The starting design was an antibody Fv, with a heavy chain (HC) and a light chain (LC), modelled against a thioesterase domain-containing protein from the Cyanobacteriota/Melainabacteria group. All structures and binding effects described here came from prediction and were not measured.

Target: MKHSFTQRIIYQDTDAEGVVYYANYLGFFERGRMELLRQRGIALTEMKEKNDILFAINKVECDYLAPAKLEDKITITTEIIETGKVRIVFKQEALLDEKVLVSAKITACSLSAKDFRPVRLPTALAK

Starting design: VH: EVQLVESGGGLIQPGGSLRLSCAASGLGNPFIYDHWVRQAPGKGLEWVSVLFGSSDSKYADSVKGRFTISRNNSKNTLYLQMNSLRAEDTAIYYCARMKGLNKVSWGQGTLVTVSS VL: DIQMTQSPSSVSASVGDRVTITCRASQGINIVLAWYQQKPGKAPQLLIYAAATLQSGVPPRFSGSGSGTDFTLTITSLQPEDFASYYCQQHYSYPIWTFGGGTKVEIK

Numbering is sequential along each chain, and residues without an HC or LC label belong to the target. HC Tyr33, HC Leu101 and LC His91 gathered around Tyr22. CDR-H2 and CDR-L3 faced the loop from Thr14 to Glu17, CDR-H1 lay against Ala66 and Pro67, and CDR-L2 ran along the strand from Asn58 to Val60.

## Step 1: HC 31 and LC 50

With HC phenylalanine 31 to tyrosine and LC alanine 50 to lysine, the predicted hold on the target loosened greatly. HC Phe31 had rested against Val19, Tyr64, Ala66 and Pro67, and LC Ala50 against Val60. The variant could not be placed reliably, so its contacts were unknown. Both swaps brought polar groups to largely nonpolar contacts, and either may have been responsible. The starting design remained the incumbent.

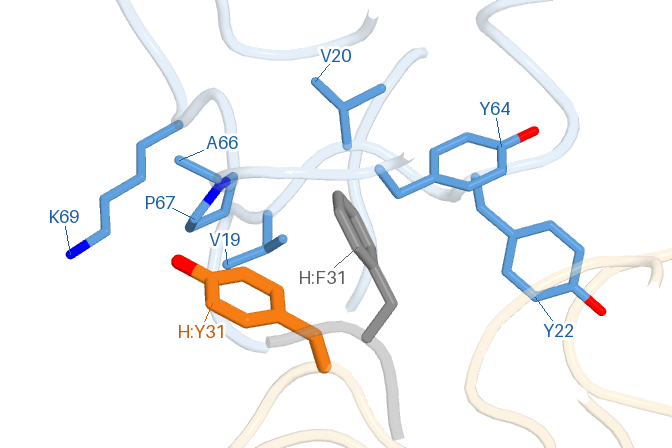
HC phenylalanine 31 to tyrosine, overlaid on the earlier pose near Val19, Tyr64, Ala66 and Pro67, with the old side chain gray, the new one orange and target residues blue. The close-ups each come from a single predicted structure, whose polar contacts are dashed; some don't hold up in repeat predictions, and the text doesn't count them.

## Step 2: LC 94 and LC 95

Our calculations indicated that LC tyrosine 94 to lysine with LC proline 95 to tyrosine favored complex formation. LC Lys94 kept the hydrogen bond to the Thr14 backbone and the contact with Tyr21, but gave up the old ring's packing against Thr14 and Asp15. Where the proline had only grazed Tyr21, LC Tyr95 lay against Asp15 and hydrogen-bonded to the Ala16 backbone. HC Phe52 also reached Ala16. Fuller engagement of this loop may explain the gain, and both swaps were carried forward.

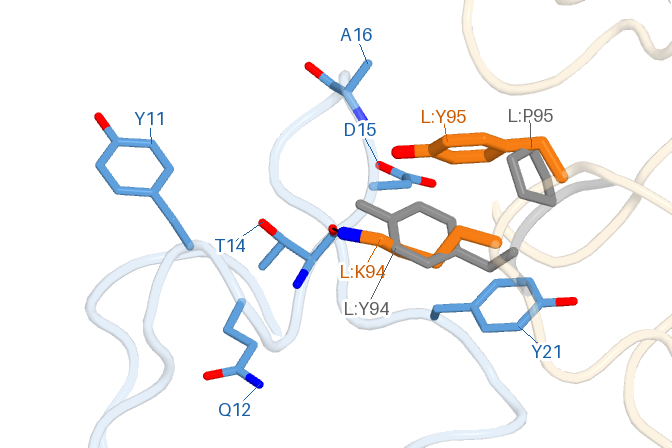
LC tyrosine 94 to lysine and LC proline 95 to tyrosine, with Thr14, Asp15, Ala16 and Tyr21.

## Step 3: HC 56

Predicted binding with HC aspartate 56 to serine improved. The aspartate had touched Ala16 and Glu17, placing its negative charge close to that of Glu17. The serine hydrogen-bonded to Glu17 instead, and HC Phe52 gained contact with the same residue. Because this swap was made alone, the gain belonged to it, most likely through replacing a repulsive carboxylate with a neutral donor. It joined the incumbent.

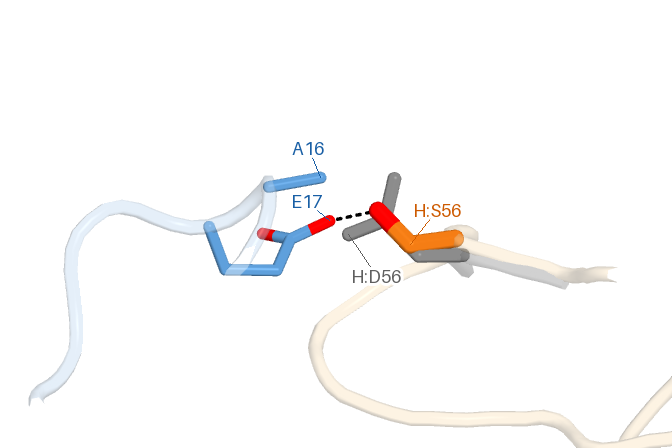
HC aspartate 56 to serine, beside Ala16 and Glu17.

## Step 4: HC 55 and HC 100

Next to the incumbent, the variant with HC serine 55 to lysine and HC glycine 100 to alanine was predicted to bind worse. The lysine, like the serine, only brushed Glu17 and formed no salt bridge. HC Ala100 pressed against Tyr64, which the glycine had scarcely reached, while HC Phe52 lost contact with Glu17. The added methyl group may have disturbed the CDR-H3 backbone, although the pairing left this uncertain. Neither swap was kept.

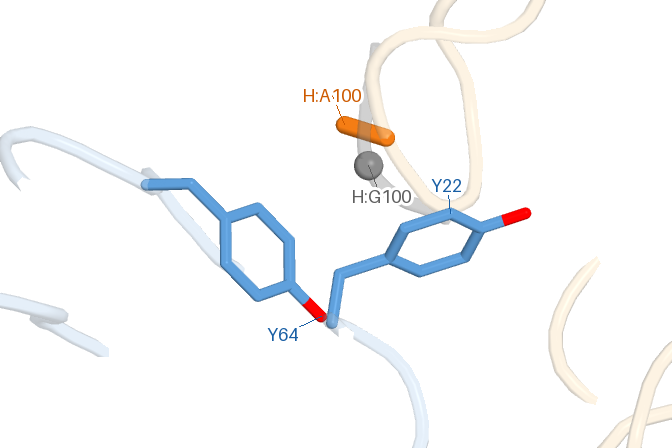
HC glycine 100 to alanine, beside Tyr22 and Tyr64.

## Step 5: HC 52 and LC 49

HC phenylalanine 52 to tryptophan was evaluated with LC tyrosine 49 to phenylalanine, giving a predicted binder about as tight as the incumbent. The tryptophan touched and hydrogen-bonded to Asp15 but lost the packing against Ala16 and Glu17. Without its hydroxyl, framework residue LC 49 no longer bonded to the Val60 backbone. These effects may have offset one another, or each may have been small. The incumbent stayed.

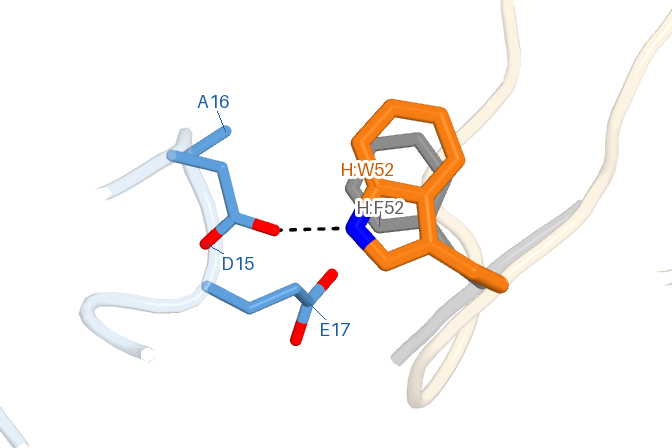
HC phenylalanine 52 to tryptophan, with Asp15, Ala16 and Glu17.

## Step 6: HC 33 and HC 52

With HC tyrosine 33 to phenylalanine and HC phenylalanine 52 to asparagine, the modelled hold was essentially unchanged. HC Phe33 still lay against Tyr21 and Tyr22 but lacked the hydrogen bond that the incumbent's tyrosine made to Asp15. HC Asn52 made only glancing contact with Asp15 and Glu17. Neither the hydroxyl at HC 33 nor the ring at HC 52 therefore seemed essential. The swaps were not adopted.

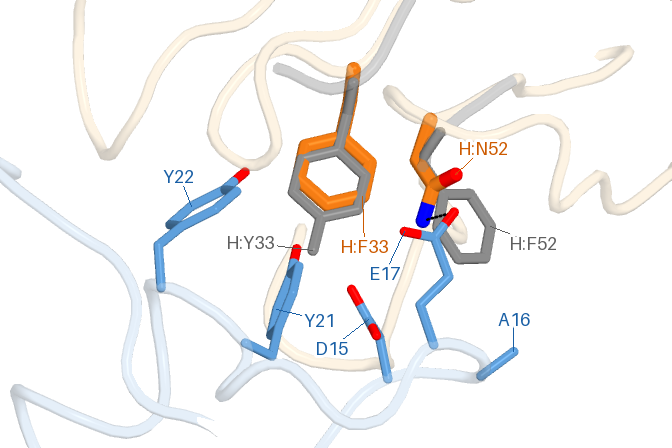
HC tyrosine 33 to phenylalanine and HC phenylalanine 52 to asparagine, with Asp15, Glu17, Tyr21 and Tyr22.

## Step 7: LC 50 and LC 93

Calculations indicated that LC alanine 50 to leucine with LC serine 93 to arginine disfavored complex formation. The leucine still contacted Val60, and the arginine stayed as marginal to Tyr21 as the serine had been. HC Asn102 gained a hydrogen bond to the Cys62 backbone. However, LC Ile31 left Leu26, LC Val32 left Ala23, and LC Lys94 lost a bond to the Gln12 backbone. Extra bulk at LC 50 may have displaced the light chain, which would also fit step 1. Both swaps were dropped.

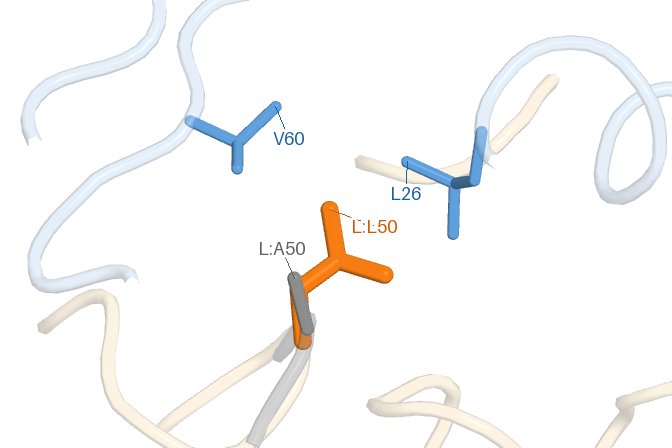
LC alanine 50 to leucine, near Leu26 and Val60.

## Step 8: LC 91 and LC 95

Computed binding with LC histidine 91 to tyrosine and LC tyrosine 95 to phenylalanine worsened. LC 91 kept its backbone bond to Tyr21 but lost both its hydrogen bond and its packing with Tyr22. LC Phe95 touched Asp15 just as the tyrosine did in the incumbent, and HC Leu101 gained contact with Ala23. Loss of the histidine's fit against Tyr22 was the likelier cause, and the incumbent was retained.

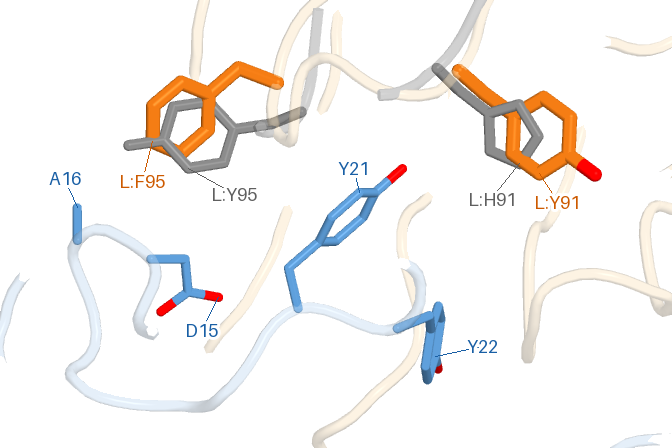
LC histidine 91 to tyrosine and LC tyrosine 95 to phenylalanine, with Asp15, Tyr21 and Tyr22.

## Step 9: HC 31 and LC 95

Compared with the incumbent, the variant with HC phenylalanine 31 to leucine and LC tyrosine 95 to glycine was predicted to bind better. The leucine kept Ala66 and Pro67 and exchanged Tyr64 for Leu65, remaining a nonpolar partner for this loop. LC Gly95 gave up contact with Asp15 but made a backbone hydrogen bond to Tyr21, perhaps permitted by glycine's flexibility. The ring introduced at LC 95 in step 2 was thus dispensable in this setting. Both swaps were carried forward, with their separate contributions unresolved.

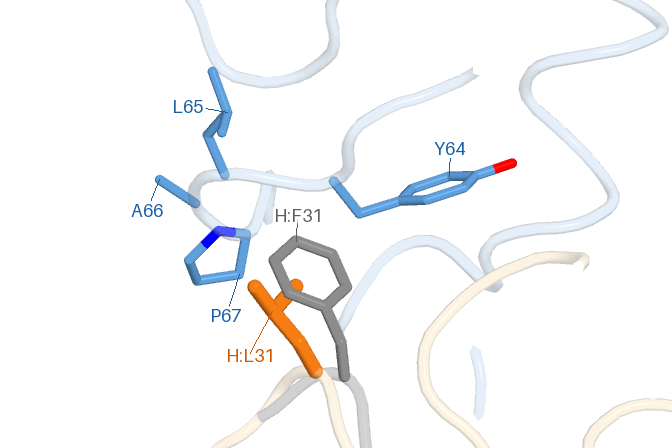
HC phenylalanine 31 to leucine, with Tyr64, Leu65, Ala66 and Pro67.

## Step 10: HC 53 and LC 94

Pairing HC glycine 53 to leucine with LC lysine 94 to tyrosine gave a looser predicted binder than the incumbent. HC 53 remained at the fringe of Glu17. The lysine had bonded to the backbones of Gln12 and Thr14, whereas the restored tyrosine kept Gln12, lost Thr14 and bonded to Asn24. LC Asn30 gained a bond to Glu30, but LC Gly95 lost its bond to Tyr21, and packing loosened between HC Leu31 and Ala66 and between HC Ser56 and Glu17. These scattered losses suggested a shifted fit, and neither swap was kept.

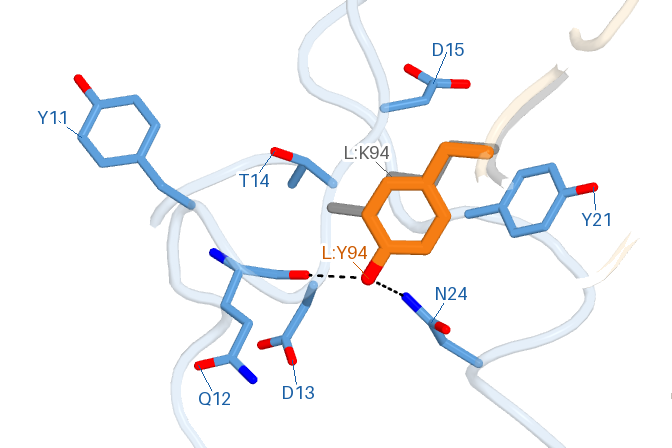
LC lysine 94 to tyrosine, with Gln12, Thr14, Tyr21 and Asn24.

## Step 11: HC 31 and LC 91

With HC leucine 31 to methionine and LC histidine 91 to valine, the predicted hold loosened. The methionine kept Ala66 and Pro67 but left Leu65 for Tyr22, to which the backbones of HC Met31 and HC Lys99 now bonded. LC Val91 lost the histidine's contacts with Tyr22, and the bond from LC Gly95 to Tyr21 disappeared. As in step 8, removing the histidine accompanied a decline, and the new HC contacts apparently did not compensate. The incumbent stood.

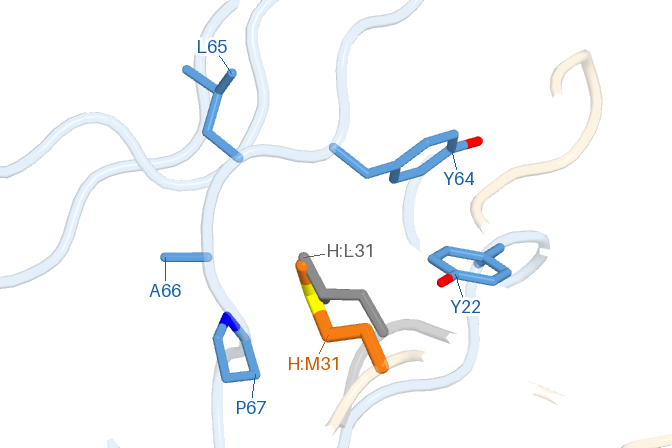
HC leucine 31 to methionine, with Tyr22, Leu65, Ala66 and Pro67.

## Step 12: HC 53 and LC 53

Our calculations indicated that HC glycine 53 to aspartate with LC threonine 53 to lysine strongly disfavored complex formation. HC Asp53 gained a backbone bond to Glu17 while HC Ser56 lost one. LC Lys53 still touched Lys59 but lacked the threonine's bond to the Val60 backbone. LC Tyr49 lost its bond there too, and LC Ile31 shifted from Ile57 to Val60. Detachment from the strand backbone was a plausible cause, possibly compounded by each swap placing a charge near a like one. Both were discarded.

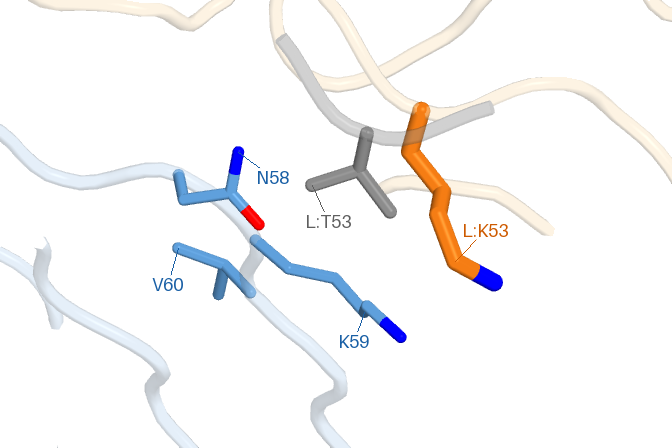
LC threonine 53 to lysine, beside Asn58, Lys59 and Val60.

## Step 13: HC 55 and LC 92

Predicted binding with HC serine 55 to glycine and LC tyrosine 92 to lysine held about level. HC 55 lost its faint contact with Glu17, against which HC Ser54 now packed. LC Lys92 skimmed Tyr21, as the tyrosine had, and also Asn24. Both positions were peripheral, which probably explained the tolerance. The incumbent was left unchanged.

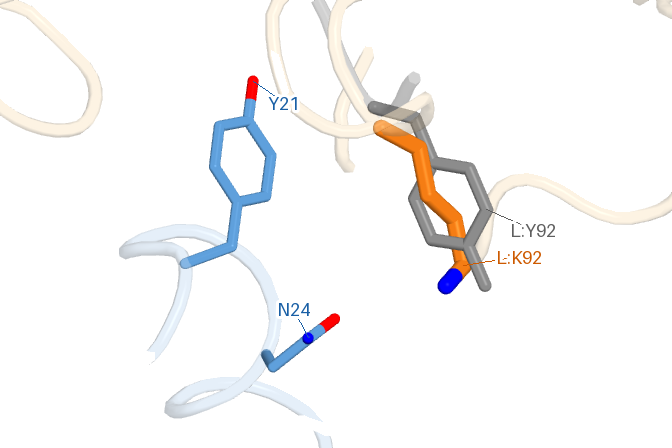
LC tyrosine 92 to lysine, near Tyr21 and Asn24.

## Step 14: HC 100 and LC 94

Relative to the incumbent, the variant with HC glycine 100 to glutamate and LC lysine 94 to glutamate was expected to bind worse. HC Glu100 touched Tyr64 and bonded to its backbone, but came close to the like-charged Asp63. LC Glu94 lost the bonds to the Gln12 and Thr14 backbones, consistent with a carboxylate being unable to donate to carbonyl oxygens. LC Gly95 also lost its bond to Tyr21, although LC Asn30 gained one to Glu30. Either acid could have been costly, and neither was kept.

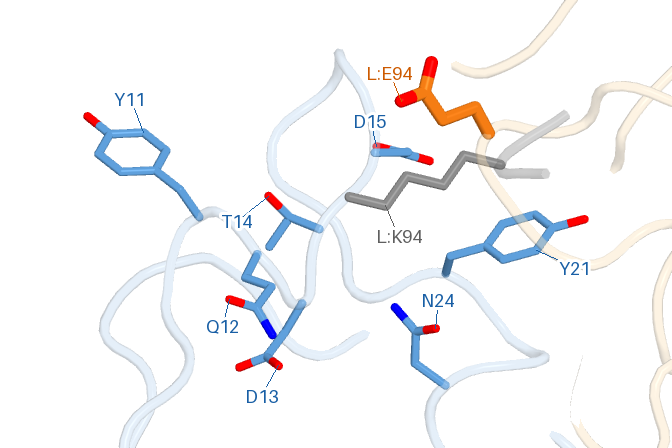
LC lysine 94 to glutamate, with Gln12, Thr14, Asp15 and Tyr21.

## Step 15: HC 55 and LC 53

HC serine 55 to arginine was evaluated with LC threonine 53 to valine, and the result was a far looser predicted binder. The arginine remained marginal to Glu17. Valine resembles threonine in shape and still touched Lys59, but had no hydroxyl to bond to the Val60 backbone. LC Ala50 and LC Ala52 also came away from Val60 and Asn58. Together with step 12, this suggested that the threonine hydroxyl anchored CDR-L2, although it was never swapped alone. Both swaps were rejected.

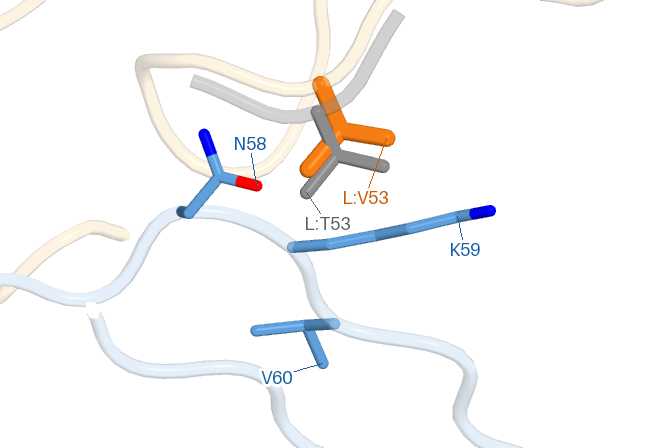
LC threonine 53 to valine, beside Asn58, Lys59 and Val60.

## Final design and target preferences

The best design overall was the incumbent from step 9, which had a confidently modelled interface and was predicted to bind far better than the start. It carried HC phenylalanine 31 to leucine, HC aspartate 56 to serine, LC tyrosine 94 to lysine and LC proline 95 to glycine.

Final design: VH: EVQLVESGGGLIQPGGSLRLSCAASGLGNPLIYDHWVRQAPGKGLEWVSVLFGSSSSKYADSVKGRFTISRNNSKNTLYLQMNSLRAEDTAIYYCARMKGLNKVSWGQGTLVTVSS VL: DIQMTQSPSSVSASVGDRVTITCRASQGINIVLAWYQQKPGKAPQLLIYAAATLQSGVPPRFSGSGSGTDFTLTITSLQPEDFASYYCQQHYSKGIWTFGGGTKVEIK

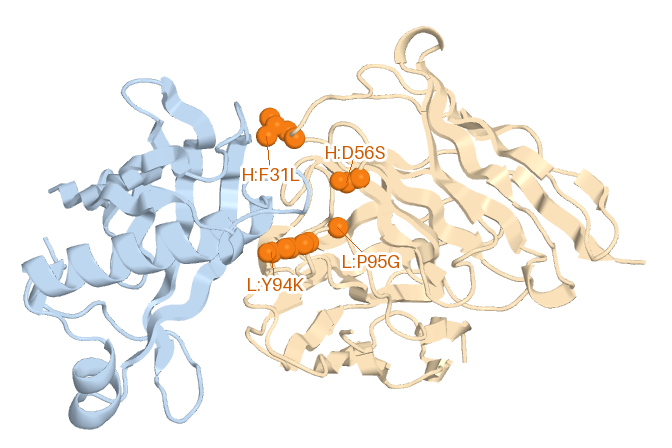
The whole final complex, with the target pale blue, the binder pale orange and side chains that differ from the start as orange spheres.

The predictions favored neutral hydrogen-bond donors facing Glu17, as supplied by HC Ser54 and HC Ser56. Serine over aspartate at HC 56 was the only preference tested in isolation, so the others were inferred from paired swaps and contacts. Around Tyr21 and Tyr22, the predictions favored histidine at LC 91, an aromatic ring at HC 33 and a flexible glycine at LC 95, with HC Leu101 present throughout. Lysine at LC 94 suited the Gln12 and Thr14 backbones, and leucine at HC 31 suited the loop from Leu65 to Pro67. The strand at Val60 appeared to need a small hydroxyl side chain at LC 53 and little bulk at LC 50.

The predictions argued against acids near Glu17 or Asp63 or at LC 94, and against replacing LC His91 or LC Thr53. Variants that enlarged LC Ala50, HC Gly53 or HC Gly100 all fared worse, as did those with long basic side chains at HC 55. HC 52 and LC 92 appeared tolerant of change.